Nanobody variants against a bacterial Pleckstrin homology domain-containing protein

Target, a Pleckstrin homology domain-containing protein from Streptosporangiaceae: MFQVEIRDGMLVLRHEPWTRLLVGRARTSVPLAAIREVRLVPAPLAEARGLRRGLVVSGFLKVGVWTGLDGVKRLICARRAPGVRIILHRRITGIDELVLSVGDAERLRARIAGVSA

Starting nanobody, numbered sequentially along the chain: EVQLLESGGGEVQPGGSLRLSCAASGFTIGDAVMSWYRQAPGKQREWVSTIYYSGATIYAESVKGRFTISRDNAKNTLYLQMSSLRAEDTAVYYCAKRVAIIGPWTLIFGNYWGQGTLVTVKP

Modelled complex:
């Protein structure tokens, strides 16, 4: 669904071409300083709540940007694989949370910790 | 204990310059992720700039090209060089040291804060 880079103080998601219309961008860049919390989550699909726009394949895939009834705006790239829920400073990034399936969630958390604090 | 003491604030005319300083104690500034934040009257505290361990710097879009974050590791001091100041830059400026708390399932970030220094850009 995307490639993850950490460089120059930024967390960068390079979205695969087929997902770009669904998330509304080719890349998502957030300053590491804008990250408030990283949660390891076994089921990112279950974490993706709120108004549903984009692609949903029930039990398999969720891709899009969703705003919940609580006003929480989430960028979601989730499949049947573990991942992370990243809580952001909304005023810096324009997005409250990233909900992502990633290949090595513990390594991503460790990389963020090592360069962010 | 971590302590941060900001200085260098004052009144300036639009287009003017100021250099803020933050004297750090209780830790080595070159081993830390350091930031500047600001809070204008009646507004929430907002991020301005960050310098990482590597020396890499990032800036809020509103200050990019006008402000420069730097540090002097020998003096254990963080700086913010501000130029081309505007009325909207009027705020209390805070030095911050980023801290991470790592749990089994979470990583949570916070800051140690200084007391702030007032910058006033006259209309």
């Amino acid at each position: 669904m995307f490639q993850v880079e950490i460089r120059d103080g930024m967390l960068v998601l390079r979205h695969e071409p087929w997902t770009r219309l669904l998330v509304g961008r080719a890349r998502t860049s957030v300053p590491l300083a804008a990250i408030r919390e990283v949660r390891l989550v076994p089921a990112p699909l279950a974490e993706a709540r709120g108004l549903r726009r984009g692609l949903v394949v029930s039990g398999f895939l969720k891709v899009g940007v969703w705003t919940g009834l609580d006003g929480v705006k989430r960028l979601i790239c989730a499949r049947r694989a573990p991942g992370v829920r990243i809580i952001l400073h909304r005023r810096i990034t324009g997005i409250d949370e990233l909900v992502l399936s990633v290949g090595d969630a513990e390594r991503l958390r460790a990389r963020i910790a090592g360069v962010s604090a | 204990e971590v302590q941060l003491l900001e200085s260098g604030g004052g009144e300036v005319q639009p287009g003017g310059s100021l250099r803020l300083s933050c004297a750090a104690s209780g830790f080595t500034i070159g081993d830390a992720v350091m930031s500047w934040y600001r809070q204008a009257p009646g507004k929430q505290r907002e991020w301005v700039s960050t310098i990482y361990y590597s020396g890499a710097t990032i800036y809020a879009e509103s200050v990019k090209g006008r402000f420069t974050i730097s540090r002097d590791n020998a003096k254990n001091t963080l700086y913010l060089q501000m130029s081309s100041l505007r009325a909207e830059d009027t705020a209390v400026y805070y030095c911050a040291k980023r801290v991470a708390i790592i749990g089994p399932w979470t990583l949570i970030f916070g800051n140690y804060w200084g007391q702030g220094t007032l910058v006033t850009v006259k209309p």

Nothing is measured in the lab: all structures and effects come from computational prediction of the interface.

Design 1. I58->M + F109->P makes computed binding go down sharply. In the parent sequence, binder I58 in CDR2 rests on target P31, while F109 in CDR3 nestles among target I35, R36, I112, S116 and A117 and pairs its backbone with that of R36. The variant has no reliable pose. Proline lacks both the aromatic ring and a backbone NH, a plausible cause, although M58 may contribute.

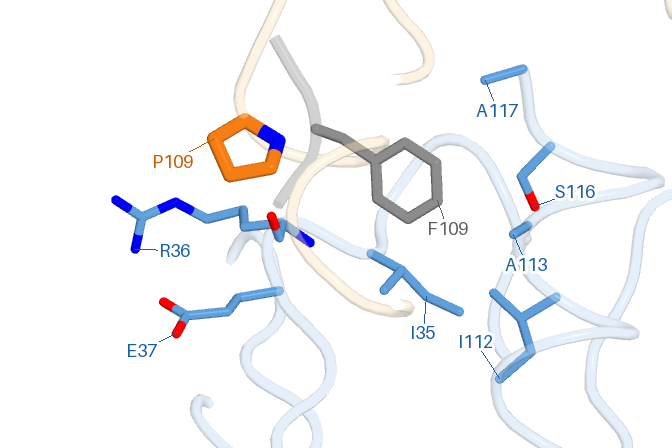
F109->P, overlaid on the parent pose, with the old side chain gray, the new one orange and target residues, including I35, R36 and I112, blue. Each close-up shows one of several predicted models, with close polar atoms joined by dashes; the text goes by what most predictions agree on, which may be fewer bonds.

Design 2. With A100->I + F109->E, predicted affinity decreases greatly. Binder A100 only grazes target A117 in the parent sequence, whereas F109 occupies a largely nonpolar site. Burying a carboxylate there is probably costly, but the variant cannot be placed with confidence and the two effects are not separated.

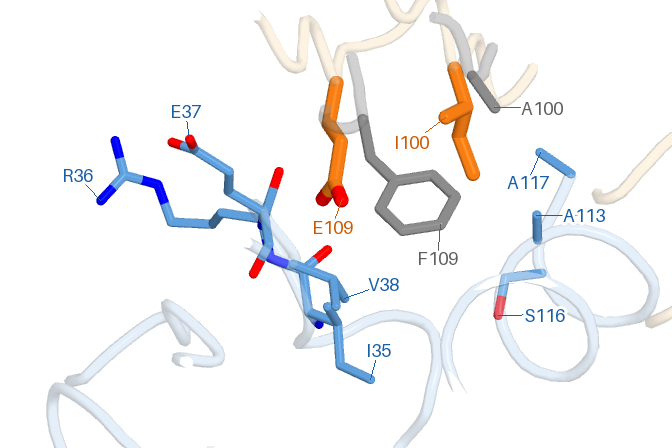
A100->I + F109->E, overlaid on the parent pose, near target I35, R36, S116 and A117.

Design 3. Y53->R increases predicted affinity. The CDR2 tyrosine lies against target V115 and A117 and hydrogen-bonds to the A117 backbone. Arginine gives up that packing but bonds to the backbones of both G114 and A117, suggesting that a flexible donor suits the carbonyls at this helix end. This design becomes the parent sequence.

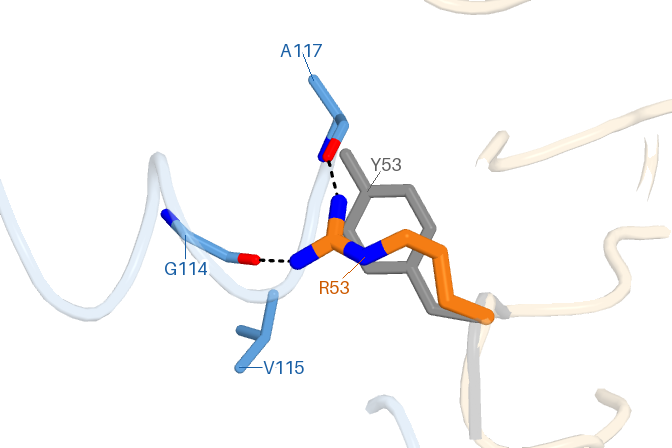
Y53->R beside target G114, V115 and A117.

Design 4. After R98->Q + I108->N, computed binding goes far down. Binder R98 hydrogen-bonds to the backbones of target L32, I35 and S116, whereas glutamine merely touches S116. N108 keeps the contact with target E37 and adds a hydrogen bond to it, but binder V33, T50 and F109 each lose some packing. Loss of the arginine network is the likelier cause.

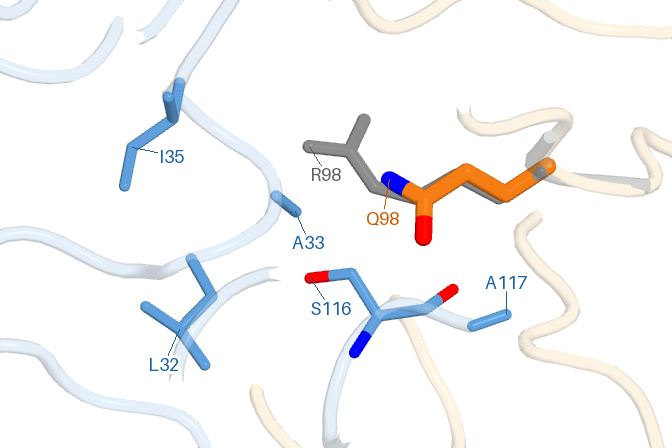
R98->Q among target L32, A33, I35 and S116.

Design 5. I108->Y + F109->Y brings a large decrease in predicted affinity. In the parent sequence, binder I108 leans on target E37, and F109 fits between the target's strand and terminal helix. Larger, more polar side chains may disturb that fit, but there is no dependable pose to show how.

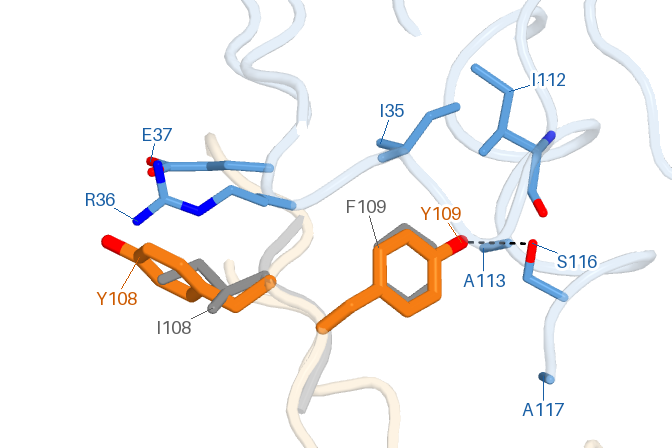
I108->Y + F109->Y with target I35, R36, E37 and I112.

Design 6. Computed binding goes down steeply with L107->P. Binder L107 pairs its backbone with target V38 and sets its side chain against V38, R109, I112 and A113. The variant's placement is uncertain, but proline cannot donate a backbone hydrogen bond and probably disrupts this strand pairing.

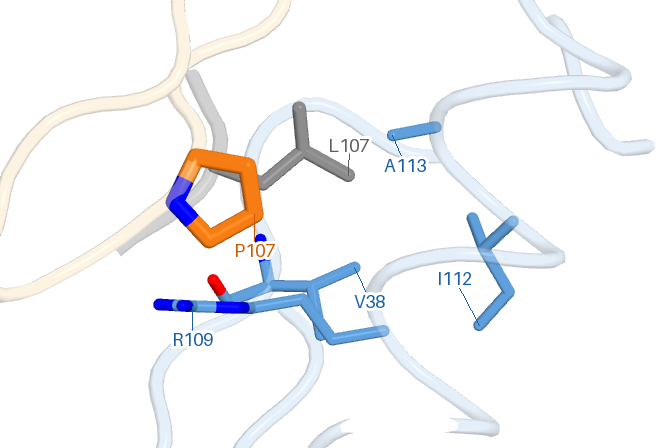
L107->P near target V38, R109, I112 and A113.

Design 7. For R53->T + F109->V, predicted affinity decreases markedly. No convincing complex emerges. Threonine is probably too short to bridge the target G114 and A117 backbones as binder R53 does, and valine too small to fill the space around F109. Either change could be responsible.

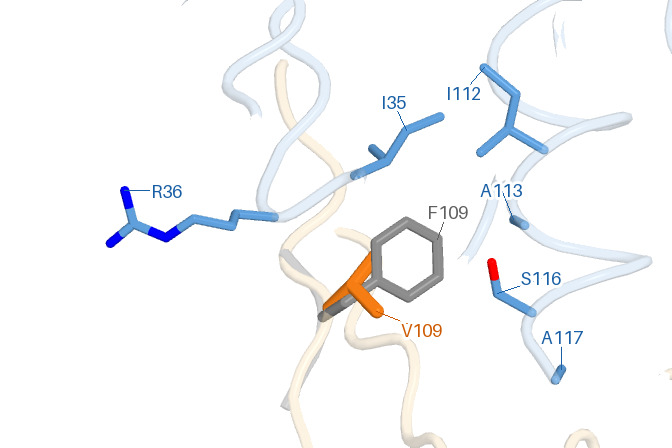
F109->V with target I35, R36, I112 and S116.

Design 8. F109->Y alone sends computed binding far down. Tyrosine retains the backbone pairing with target R36 and most of the packing, loses contact with A117, and adds hydrogen bonds to S116 and the I112 backbone. Binder R53 also gains packing against target A117. These contacts do not explain so large a loss, though the site may tolerate a buried hydroxyl poorly.

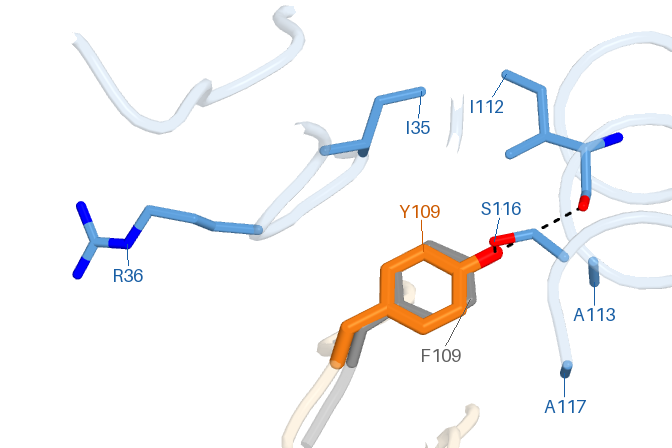
F109->Y among target I35, R36, I112, S116 and A117.

Design 9. With L107->V + I108->R, computed binding goes up. Binder V107 keeps the backbone pairing with target V38 and the packing against V38, R109 and A113, but no longer reaches I112. R108 lies against target E37, as isoleucine does, while binder T106 gains contact with target R39 and F109 with target A113. Valine's preference for strands or arginine's charge near E37 may help, although no salt bridge is modelled. Both mutations enter the parent sequence.

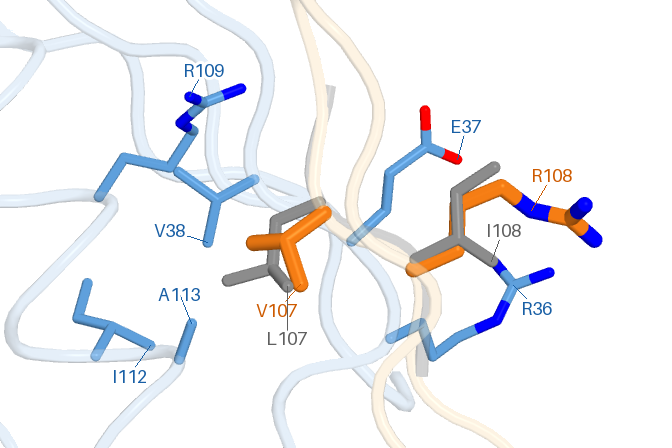
L107->V + I108->R beside target E37, V38, R109 and A113.

Design 10. W105->G leaves predicted affinity essentially unchanged. Glycine loses the tryptophan's packing against target L40 but preserves their backbone hydrogen bond, and binder W47 loses contact with target A33. The main chain seems to matter more than the side chain here. The parent sequence retains W105.

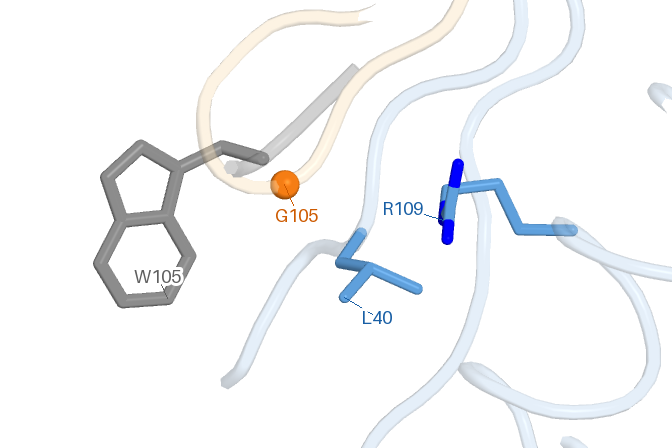
W105->G next to target L40 and R109.

Design 11. V107->F decreases predicted affinity severely. Binder V107 sits between target V38 and the helix residues R109 and A113, a space that also accepts leucine. An aromatic ring is probably too bulky, although the variant yields no trustworthy pose to confirm this.

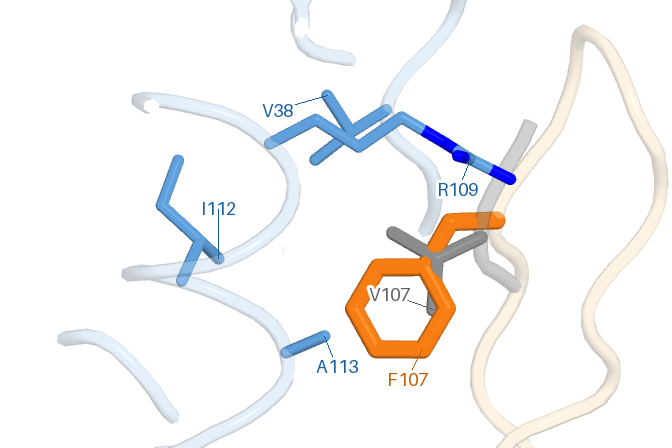
V107->F with target V38, R109, I112 and A113.

Design 12. Computed binding goes down substantially with I58->F + A100->I. At binder position 58, contact shifts from target G9 and P31 to D8 and G9, while I100 presses on target S116 and A117. Binder R98 loses its bond to target S116, and G103 and T106 lose theirs to target R109, although W105 and T106 form new ones. The added bulk may push CDR3 into a less favorable arrangement, but neither mutation is tested alone.

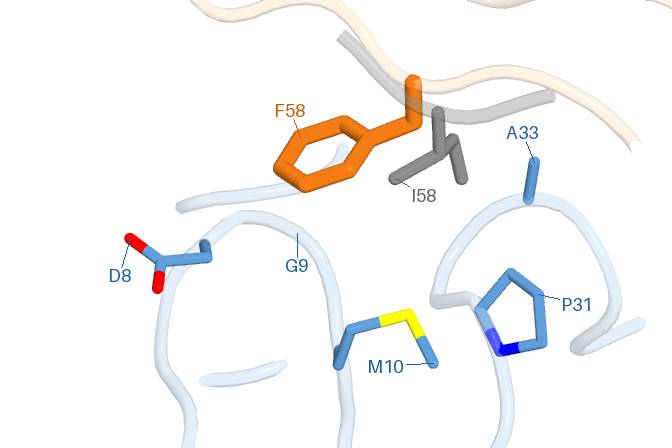
I58->F near target D8, G9, M10 and P31.

Design 13. R98->Y causes a steep decrease in predicted affinity. In the parent sequence, binder R98 hydrogen-bonds to the backbones of target L32, A33, I35 and S116, linking two segments of the target. The variant has no credible pose, and tyrosine's single hydroxyl presumably cannot replace the several donors of a guanidinium group.

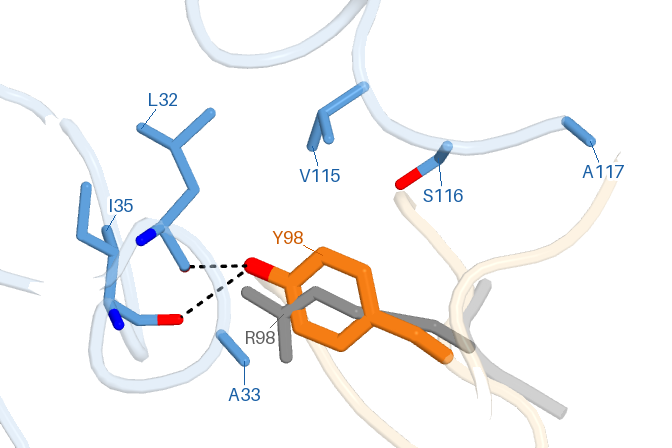
R98->Y among target L32, A33, I35 and S116.

Design 14. Predicted affinity increases with Y52->I + I58->T. Binder Y52 hydrogen-bonds to the target G9 and A33 backbones and contacts G9 and L32, whereas isoleucine only brushes G9 and V115. T58 keeps contact with target G9 and trades P31 for M10, and binder R98 gains packing against target A117. The contacts do not readily explain the gain, but smaller side chains may let CDR2 settle more comfortably. The parent sequence takes both mutations.

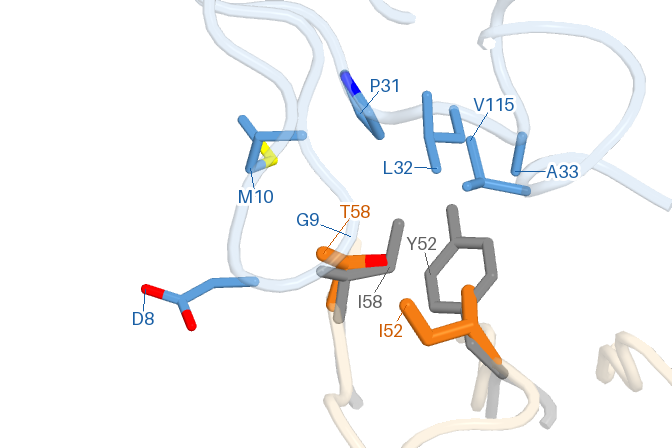
Y52->I + I58->T with target G9, M10, P31, L32 and A33.

Design 15. With F109->H, computed binding goes down heavily. Histidine holds on to target I35 and R36, including the backbone pairing, but loses I112, A113, S116 and A117. Binder T50 and R98 also lose contacts. The smaller, more polar ring appears unable to span the gap between strand and helix.

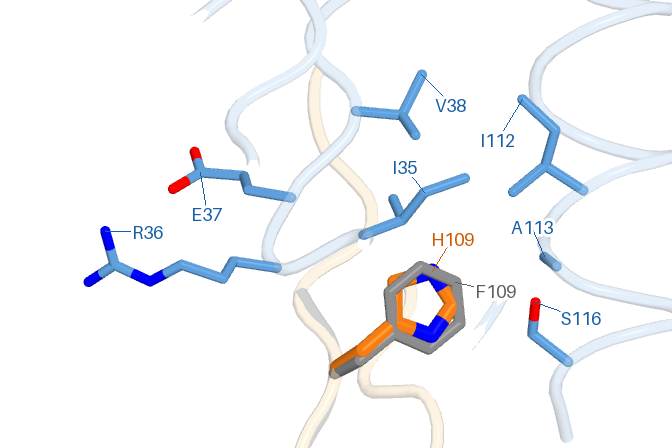
F109->H beside target I35, R36, I112 and S116.

Design 16. R53->I + T58->Y greatly decreases predicted affinity. Isoleucine cannot make the arginine's hydrogen bonds to target G114 and A117 and only skims V115. Y58 meets target P31 instead of G9 and M10. Binder W47 and T50 lose their packing in the target's P31 and A33 region, although A100 gains contact with target A117. Both the missing donor and the bulk at position 58 may contribute.

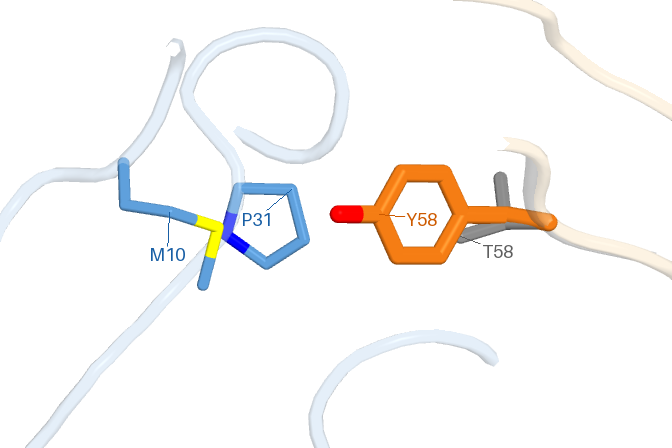
T58->Y near target M10 and P31, with the parent binder overlaid on the variant's pose.

Design 17. For V107->W + F109->E, computed binding goes down drastically. Binder V107 and F109 together cover target I35, V38, I112 and A113, and the variant cannot be positioned reliably. An oversized ring and a buried charge would both be expected to suit this nonpolar surface poorly.

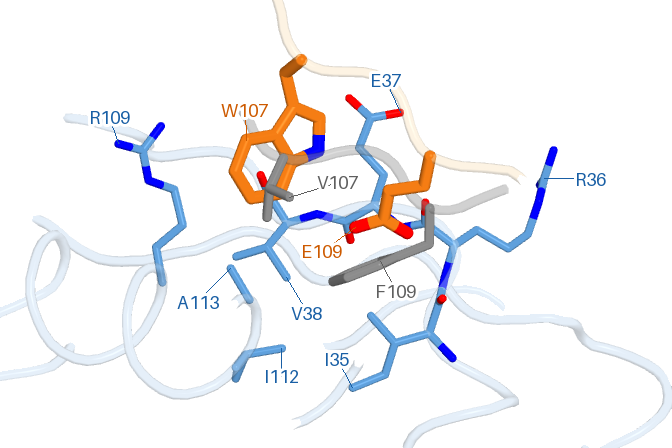
V107->W + F109->E, overlaid on the parent pose, with target I35, V38, I112 and A113.

Design 18. T50->R + R98->H produces a large decrease in predicted affinity. Of the binder R98 hydrogen bonds, histidine keeps only the one to target S116. R50 retains the threonine's contact with target A33 and adds bonds to the L32 and S116 backbones. Binder R108 forms a salt bridge with target E37 but nears the like-charged R39, and binder T106, V107 and F109 each lose a contact. An arginine at position 50 apparently cannot stand in for the one at 98.

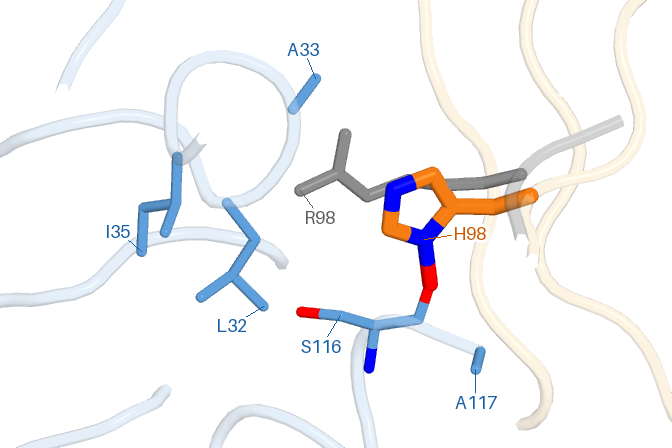
R98->H among target L32, A33, I35 and S116.

The best sequence overall is design 14, which carries Y52->I + Y53->R + I58->T + L107->V + I108->R and has far higher predicted affinity than the start: EVQLLESGGGEVQPGGSLRLSCAASGFTIGDAVMSWYRQAPGKQREWVSTIIRSGATTYAESVKGRFTISRDNAKNTLYLQMSSLRAEDTAVYYCAKRVAIIGPWTVRFGNYWGQGTLVTVKP

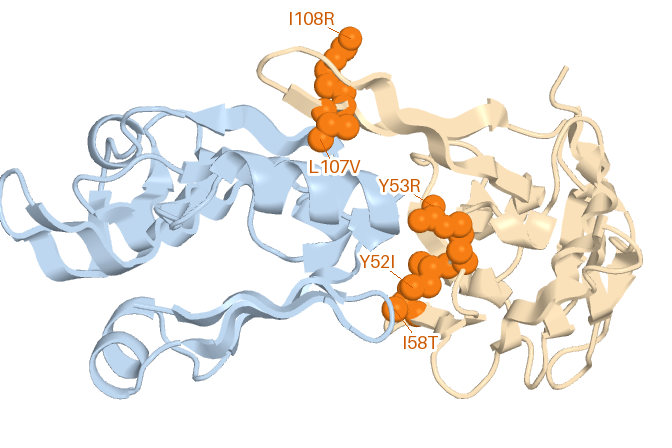
The final complex, with the target pale blue, the binder pale orange and side chains that differ from the start as orange spheres.

The predictions favor a CDR3 whose backbone at positions 105, 107 and 109 pairs with target L40, V38 and R36. They favor phenylalanine at binder position 109, where even tyrosine and histidine fare badly, and a modest aliphatic residue at 107, best as valine alongside R108. The W105 side chain appears dispensable. Arginine is preferred at binder positions 98 and 53, where it donates hydrogen bonds to the target backbone, and I52 with T58 is preferred to the larger starting pair.

The predictions argue against proline in the pairing strand, aromatic bulk at 107, and replacing R98 or F109. Aromatic residues at 58 also look unfavorable, though they appear only in combination with other mutations.